Client: The target is the toxin HigB-2: MLFIETHIFTEDVKELLNDDEYREFQQFMADNPDWGDVIQNTGGLRKIRWAARGKGKRGGVRVIYYHKVTESQIRLLLIYKKGVQDDLSEGDKRQLRALTEGW
The starting binder is: MSRDERRLAFRRYMIRFARHLLRNQRSGDPGERAALEREMQRTIEESWRALPQLARPGVRLEGLTGAQLQREFDKTYFNGLQ

Consultant: All structures and binding changes here are computed predictions, not observations.

Client: In the binder, L8 has no steady target contact, and Y77 makes a backbone hydrogen bond with target H7. How does L8R+Y77F rate?

Consultant: Beneficial, the model predicts, so it becomes the running best. R8 also lacks steady contact, and F77 keeps the bond, which needs no hydroxyl. Binder Q53 gains a hydrogen bond to target E11, and binder R6 takes over R7's salt bridge to target D12. Neither replacement can be credited alone.

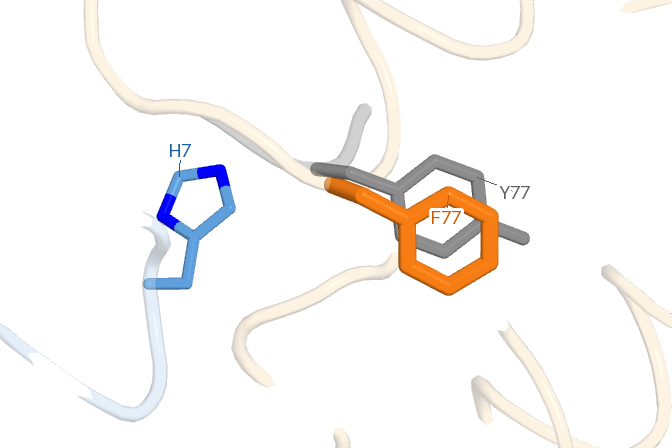
Y77F beside target H7, with the old side chain gray, the new one orange and target residues blue. These views use one predicted model apiece and draw its polar contacts as dashes; the text counts only contacts that most of the models share.

Client: Binder R19 rests against target Q95. Does R19N tighten or loosen binding?

Consultant: Seemingly neither, as modelled, so R19 stays. Asparagine still touches Q95, suggesting that this contact needs neither length nor charge.

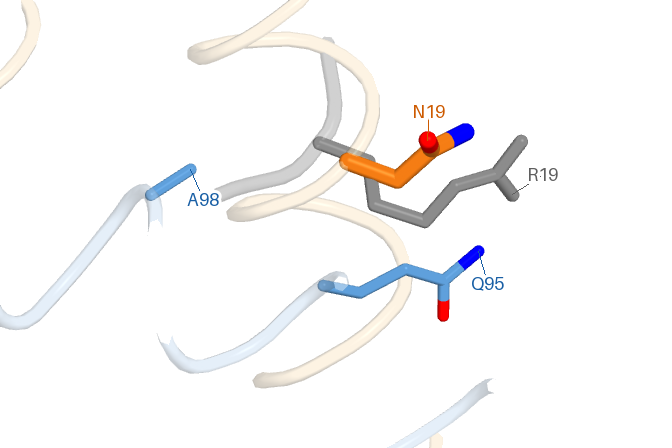
R19N near target Q95 and A98.

Client: Binder R11 touches target L88 and forms salt and hydrogen bonds with D86; binder F77 bonds to target H7's backbone. Does R11Y+F77H disrupt association?

Consultant: Yes, severely, by prediction. No reliable bound arrangement emerges, so the contacts cannot show which replacement is responsible.

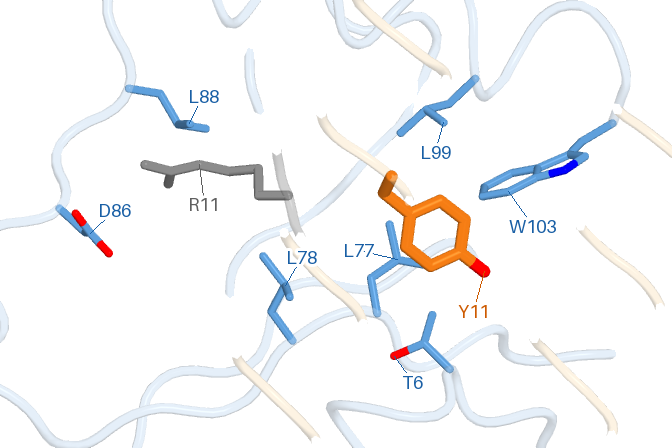
R11Y overlaid on the earlier pose, near target L78, D86 and L88.

Client: Binder L22 lies against target A98. Does L22R bind more tightly than the running best?

Consultant: Yes, much more tightly in the prediction, and it is carried forward. R22 still touches A98 and the R6 bridge disappears, so the contacts don't explain the gain. A positive charge may suit nearby target E101.

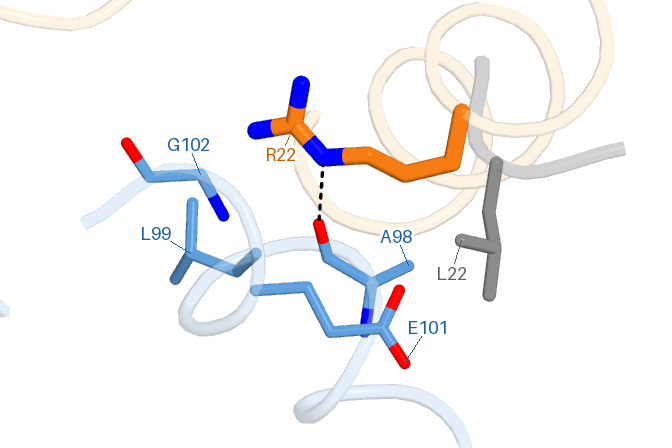
L22R near target A98, L99 and E101.

Client: Binder F10 sits on target T6 and I8. Does F10R raise, lower or preserve binding?

Consultant: It lowers predicted binding sharply. Arginine keeps I8 and reaches E11 but loses T6. This patch probably prefers a broad nonpolar ring to a flexible, charged chain.

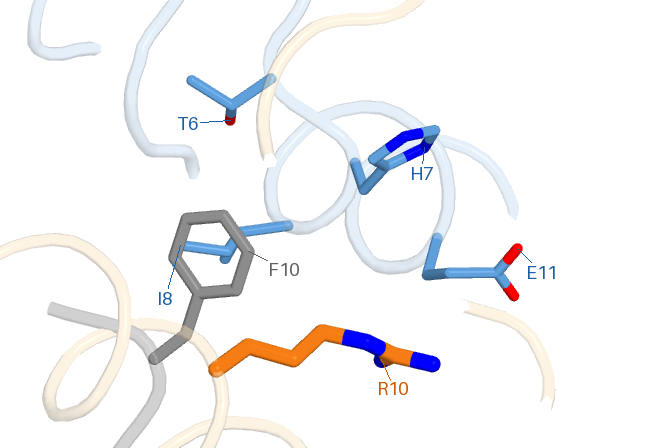
F10R near target T6, I8 and E11.

Client: Binder R22 touches target A98. Binder N79 pairs backbones with target E5, touches H7 and hydrogen-bonds to T10. Does R22K+N79Y leave affinity intact?

Consultant: No, computed affinity drops steeply, and the binder cannot be placed with confidence. Tyrosine may be too bulky for asparagine's polar niche, but the lysine could also contribute.

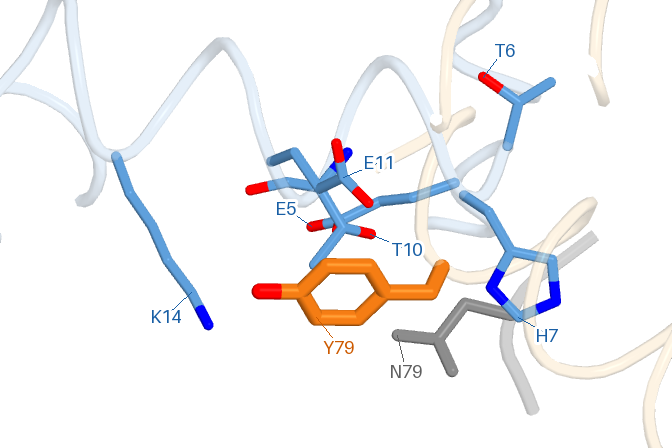
N79Y overlaid on the earlier pose, near target E5, H7 and T10.

Client: Binder F78 nestles against target I4, T6 and W103. How would you rate F78H?

Consultant: Very harmful, by prediction, with no dependable docking. Histidine is smaller and more polar, so this largely hydrophobic site apparently needs more than just a ring.

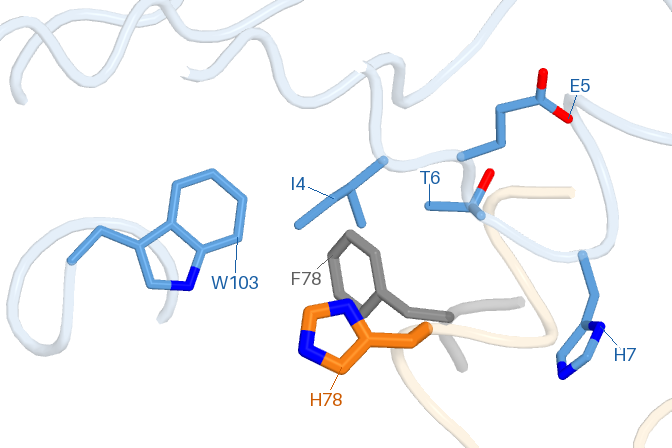
F78H overlaid on the earlier pose, near target I4, T6 and W103.

Client: Binder A18 grazes target A98 and L99, and binder F77 has its backbone bond to target H7. Is binding tighter or looser with A18M+F77L?

Consultant: Far looser, by the look of the model, which settles on no clear complex. Methionine may crowd the target's helix, or leucine may support the binder's backbone less well.

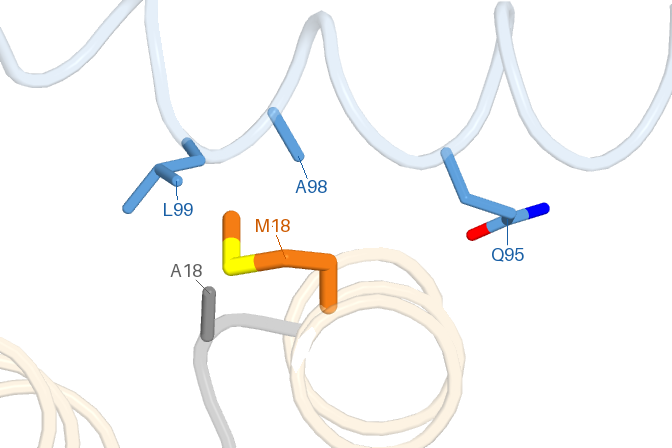
A18M near target Q95, A98 and L99.

Client: Binder R22, in the first helix, contacts target A98. Does R22P disrupt association?

Consultant: Yes, predicted association weakens. The A98 contact survives, but proline removes the charge and lacks the backbone NH that helices rely on; either could matter.

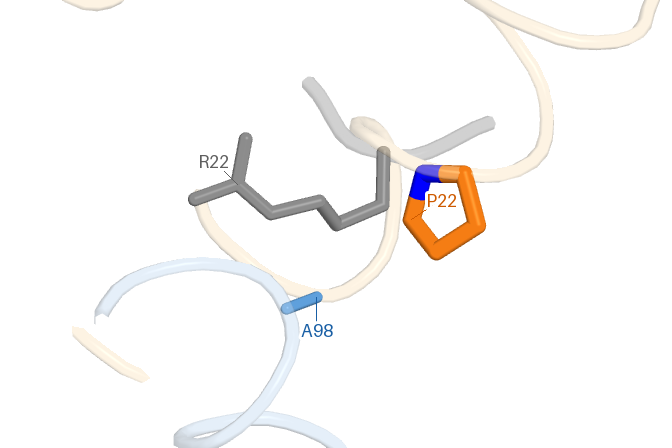
R22P beside target A98, with the old binder overlaid on the new pose.

Client: Binder R3 forms salt bridges with target D12 and E15. Does R3E bind more tightly than the running best?

Consultant: No, it is expected to bind far less tightly. The bridges go, and glutamate sits close to E15, where like charges probably repel. Binder R6 picks up D12 without rescuing the design.

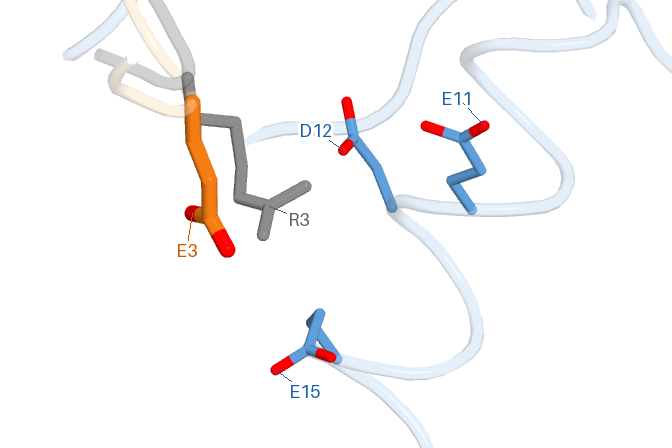
R3E near target E11, D12 and E15.

Client: Binder Q53 hydrogen-bonds to target E11, and binder F78 meets target I4, T6 and W103. Which way does Q53M+F78A move binding?

Consultant: Sharply down, in the prediction, leaving no trustworthy pose. Losing the ring is a plausible cause, given F78H, though methionine also cannot supply glutamine's hydrogen bond.

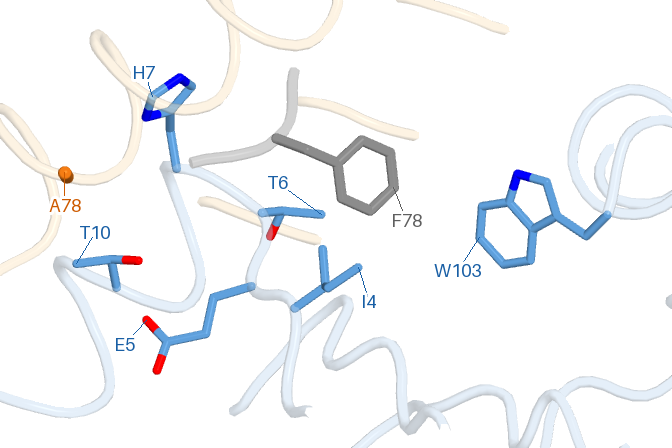
F78A overlaid on the earlier pose, near target I4, T6 and W103.

Client: Binder R11 leans on target L88, and binder L54 on target H7. Does affinity stay the same with R11L+L54F?

Consultant: No, predicted affinity increases, making this the running best. L11 brushes target L78, L88 and L96, while F54 spans target H7 and I8. Binder F10 and K75 gain contact with H7, and binder R22 gains a hydrogen bond to target L99's backbone. Better nonpolar matching may explain it, though the replacements' shares are unknown.

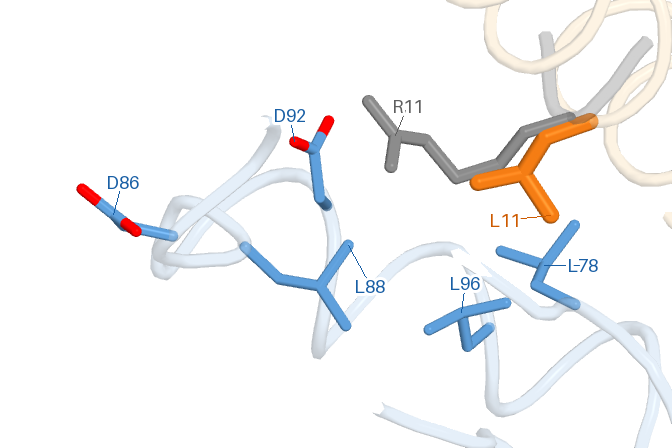
R11L near target L78, L88 and L96.

Client: Binder L11 lightly contacts those leucines, and binder M14 touches target T6 and L99. What is your rating of L11M+M14F?

Consultant: Most likely very harmful, as computed. M11 presses on target L78 and L96, and F14 on L96, L99 and W103. However, binder F10 loses target H7, and binder A18 and R19 lose A98. The added bulk may push the helix out of position.

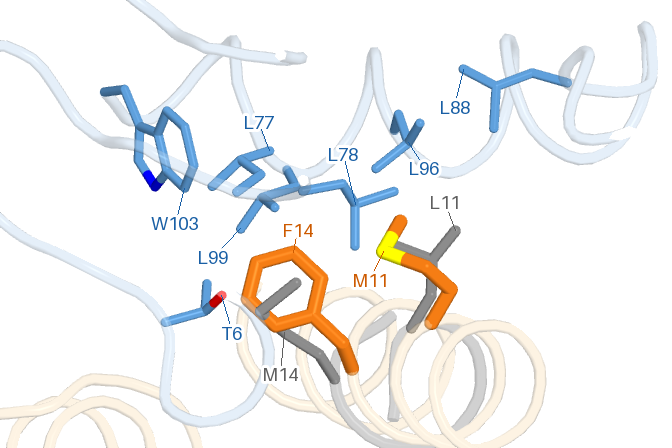
L11M+M14F near target L78, L96, L99 and W103.

Client: Binder M14 spans target T6 and L99. Binder R22 hydrogen-bonds to the backbone of target A98 and L99 and touches E101. Does M14N+R22M tighten or loosen binding?

Consultant: It loosens modelled binding greatly. N14 keeps only L99, and M22 merely skims target R94, Q95 and A98. Putting a polar group against leucine and removing arginine's hydrogen bonds could both hurt.

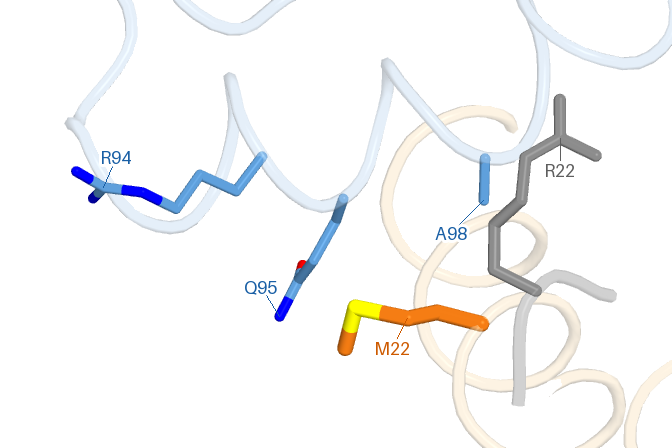
R22M near target R94, Q95 and A98, with the old binder overlaid on the new pose.

Client: Given those bonds from binder R22, does R22L alone disrupt association?

Consultant: Yes, the prediction is weaker association. Leucine touches target E101 but loses the backbone bonds. Arginine probably helps by donating to exposed carbonyls at the end of the target's helix.

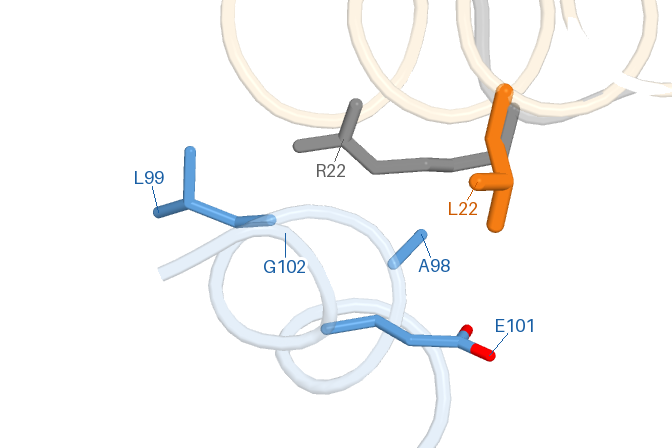
R22L near target A98, L99 and E101.

Client: Binder F10 covers target T6, H7 and I8, and binder Q53 bonds to target E11. Does F10T+Q53Y bind more tightly than the running best?

Consultant: No, less tightly, the model predicts. T10 retains only I8. Y53 trades E11 for H7 and I8, while binder F54 loses I8. Tyrosine seemingly competes with its neighbour, and threonine is probably too small to cover the patch.

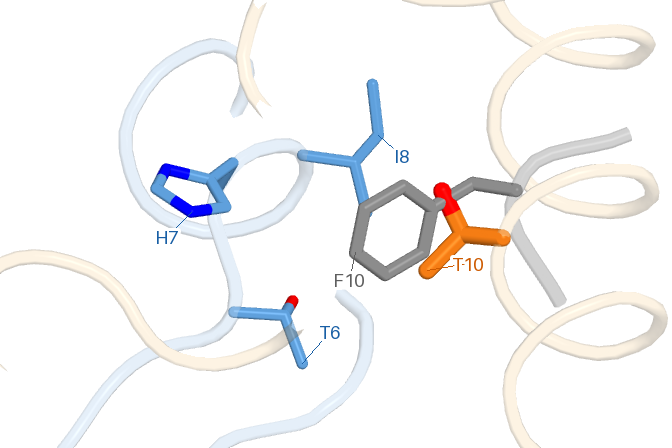
F10T near target T6, H7 and I8.

Client: Binder R3 bridges to target D12 and touches E15, while binder F77 bonds to target H7's backbone. Does R3H+F77S raise, lower or preserve binding?

Consultant: It lowers computed binding greatly, and the binder's placement becomes uncertain. Mostly neutral histidine is probably a poor partner for those acids, though serine's contribution is unresolved.

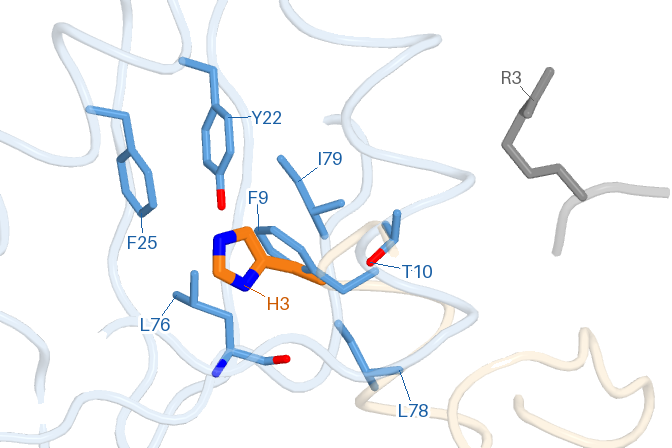
R3H overlaid on the earlier pose, with target F9, T10 and L78 drawn.

Client: Binder R22 bonds to the backbone of target A98 and L99, and binder F77 to that of target H7. Does R22K+F77L leave affinity intact?

Consultant: No, predicted affinity falls a long way. L77 keeps its bond, but K22 only touches A98, and binder A18 and R19 lose that residue. Charge alone may not substitute for arginine's forked hydrogen-bonding tip, although F77L could share the blame.

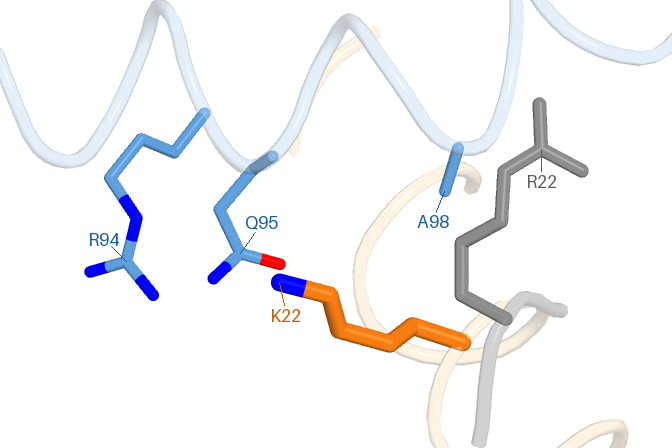
R22K near target R94, Q95 and A98, with the old binder overlaid on the new pose.

Client: Which design is best overall?

Consultant: The one carrying L8R+R11L+L22R+L54F+Y77F, predicted to bind far better than the start: MSRDERRRAFLRYMIRFARHLRRNQRSGDPGERAALEREMQRTIEESWRALPQFARPGVRLEGLTGAQLQREFDKTFFNGLQ

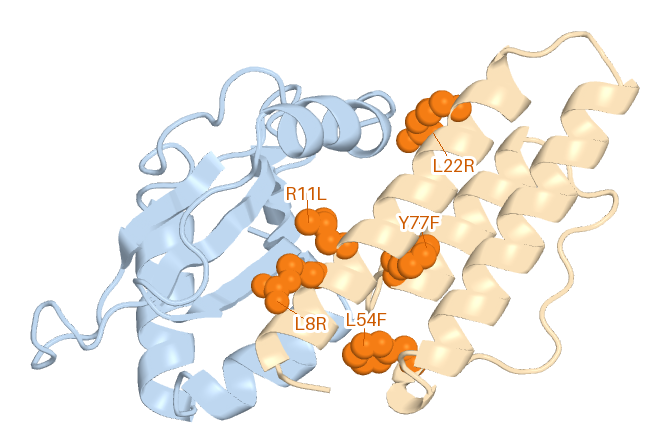
The final complex, with the target pale blue, the binder pale orange and changed side chains as orange spheres.

Client: What does this target want from a binder?

Consultant: The predictions favor arginines at both ends of the binder's first helix: R3 by target D12 and E15, and R22 by the backbone of target A98 and L99. They also favor phenylalanine at binder 10, over target T6, H7 and I8, and at binder 78, against target I4, T6 and W103.

Evidence from combined replacements is less direct. It favors binder L11, M14 and a small A18 facing the target's leucines, F54 by target H7 and I8, and polar Q53 and N79 by target E11 and T10. Binder F77 and N79 also supply backbone bonds to target H7 and E5, while position 19 tolerates asparagine.

The predictions argue against an acid at binder 3, proline or leucine at 22, smaller or polar substitutes for F10 and F78 and, more tentatively, extra bulk at 14 and 18 or loss of F77.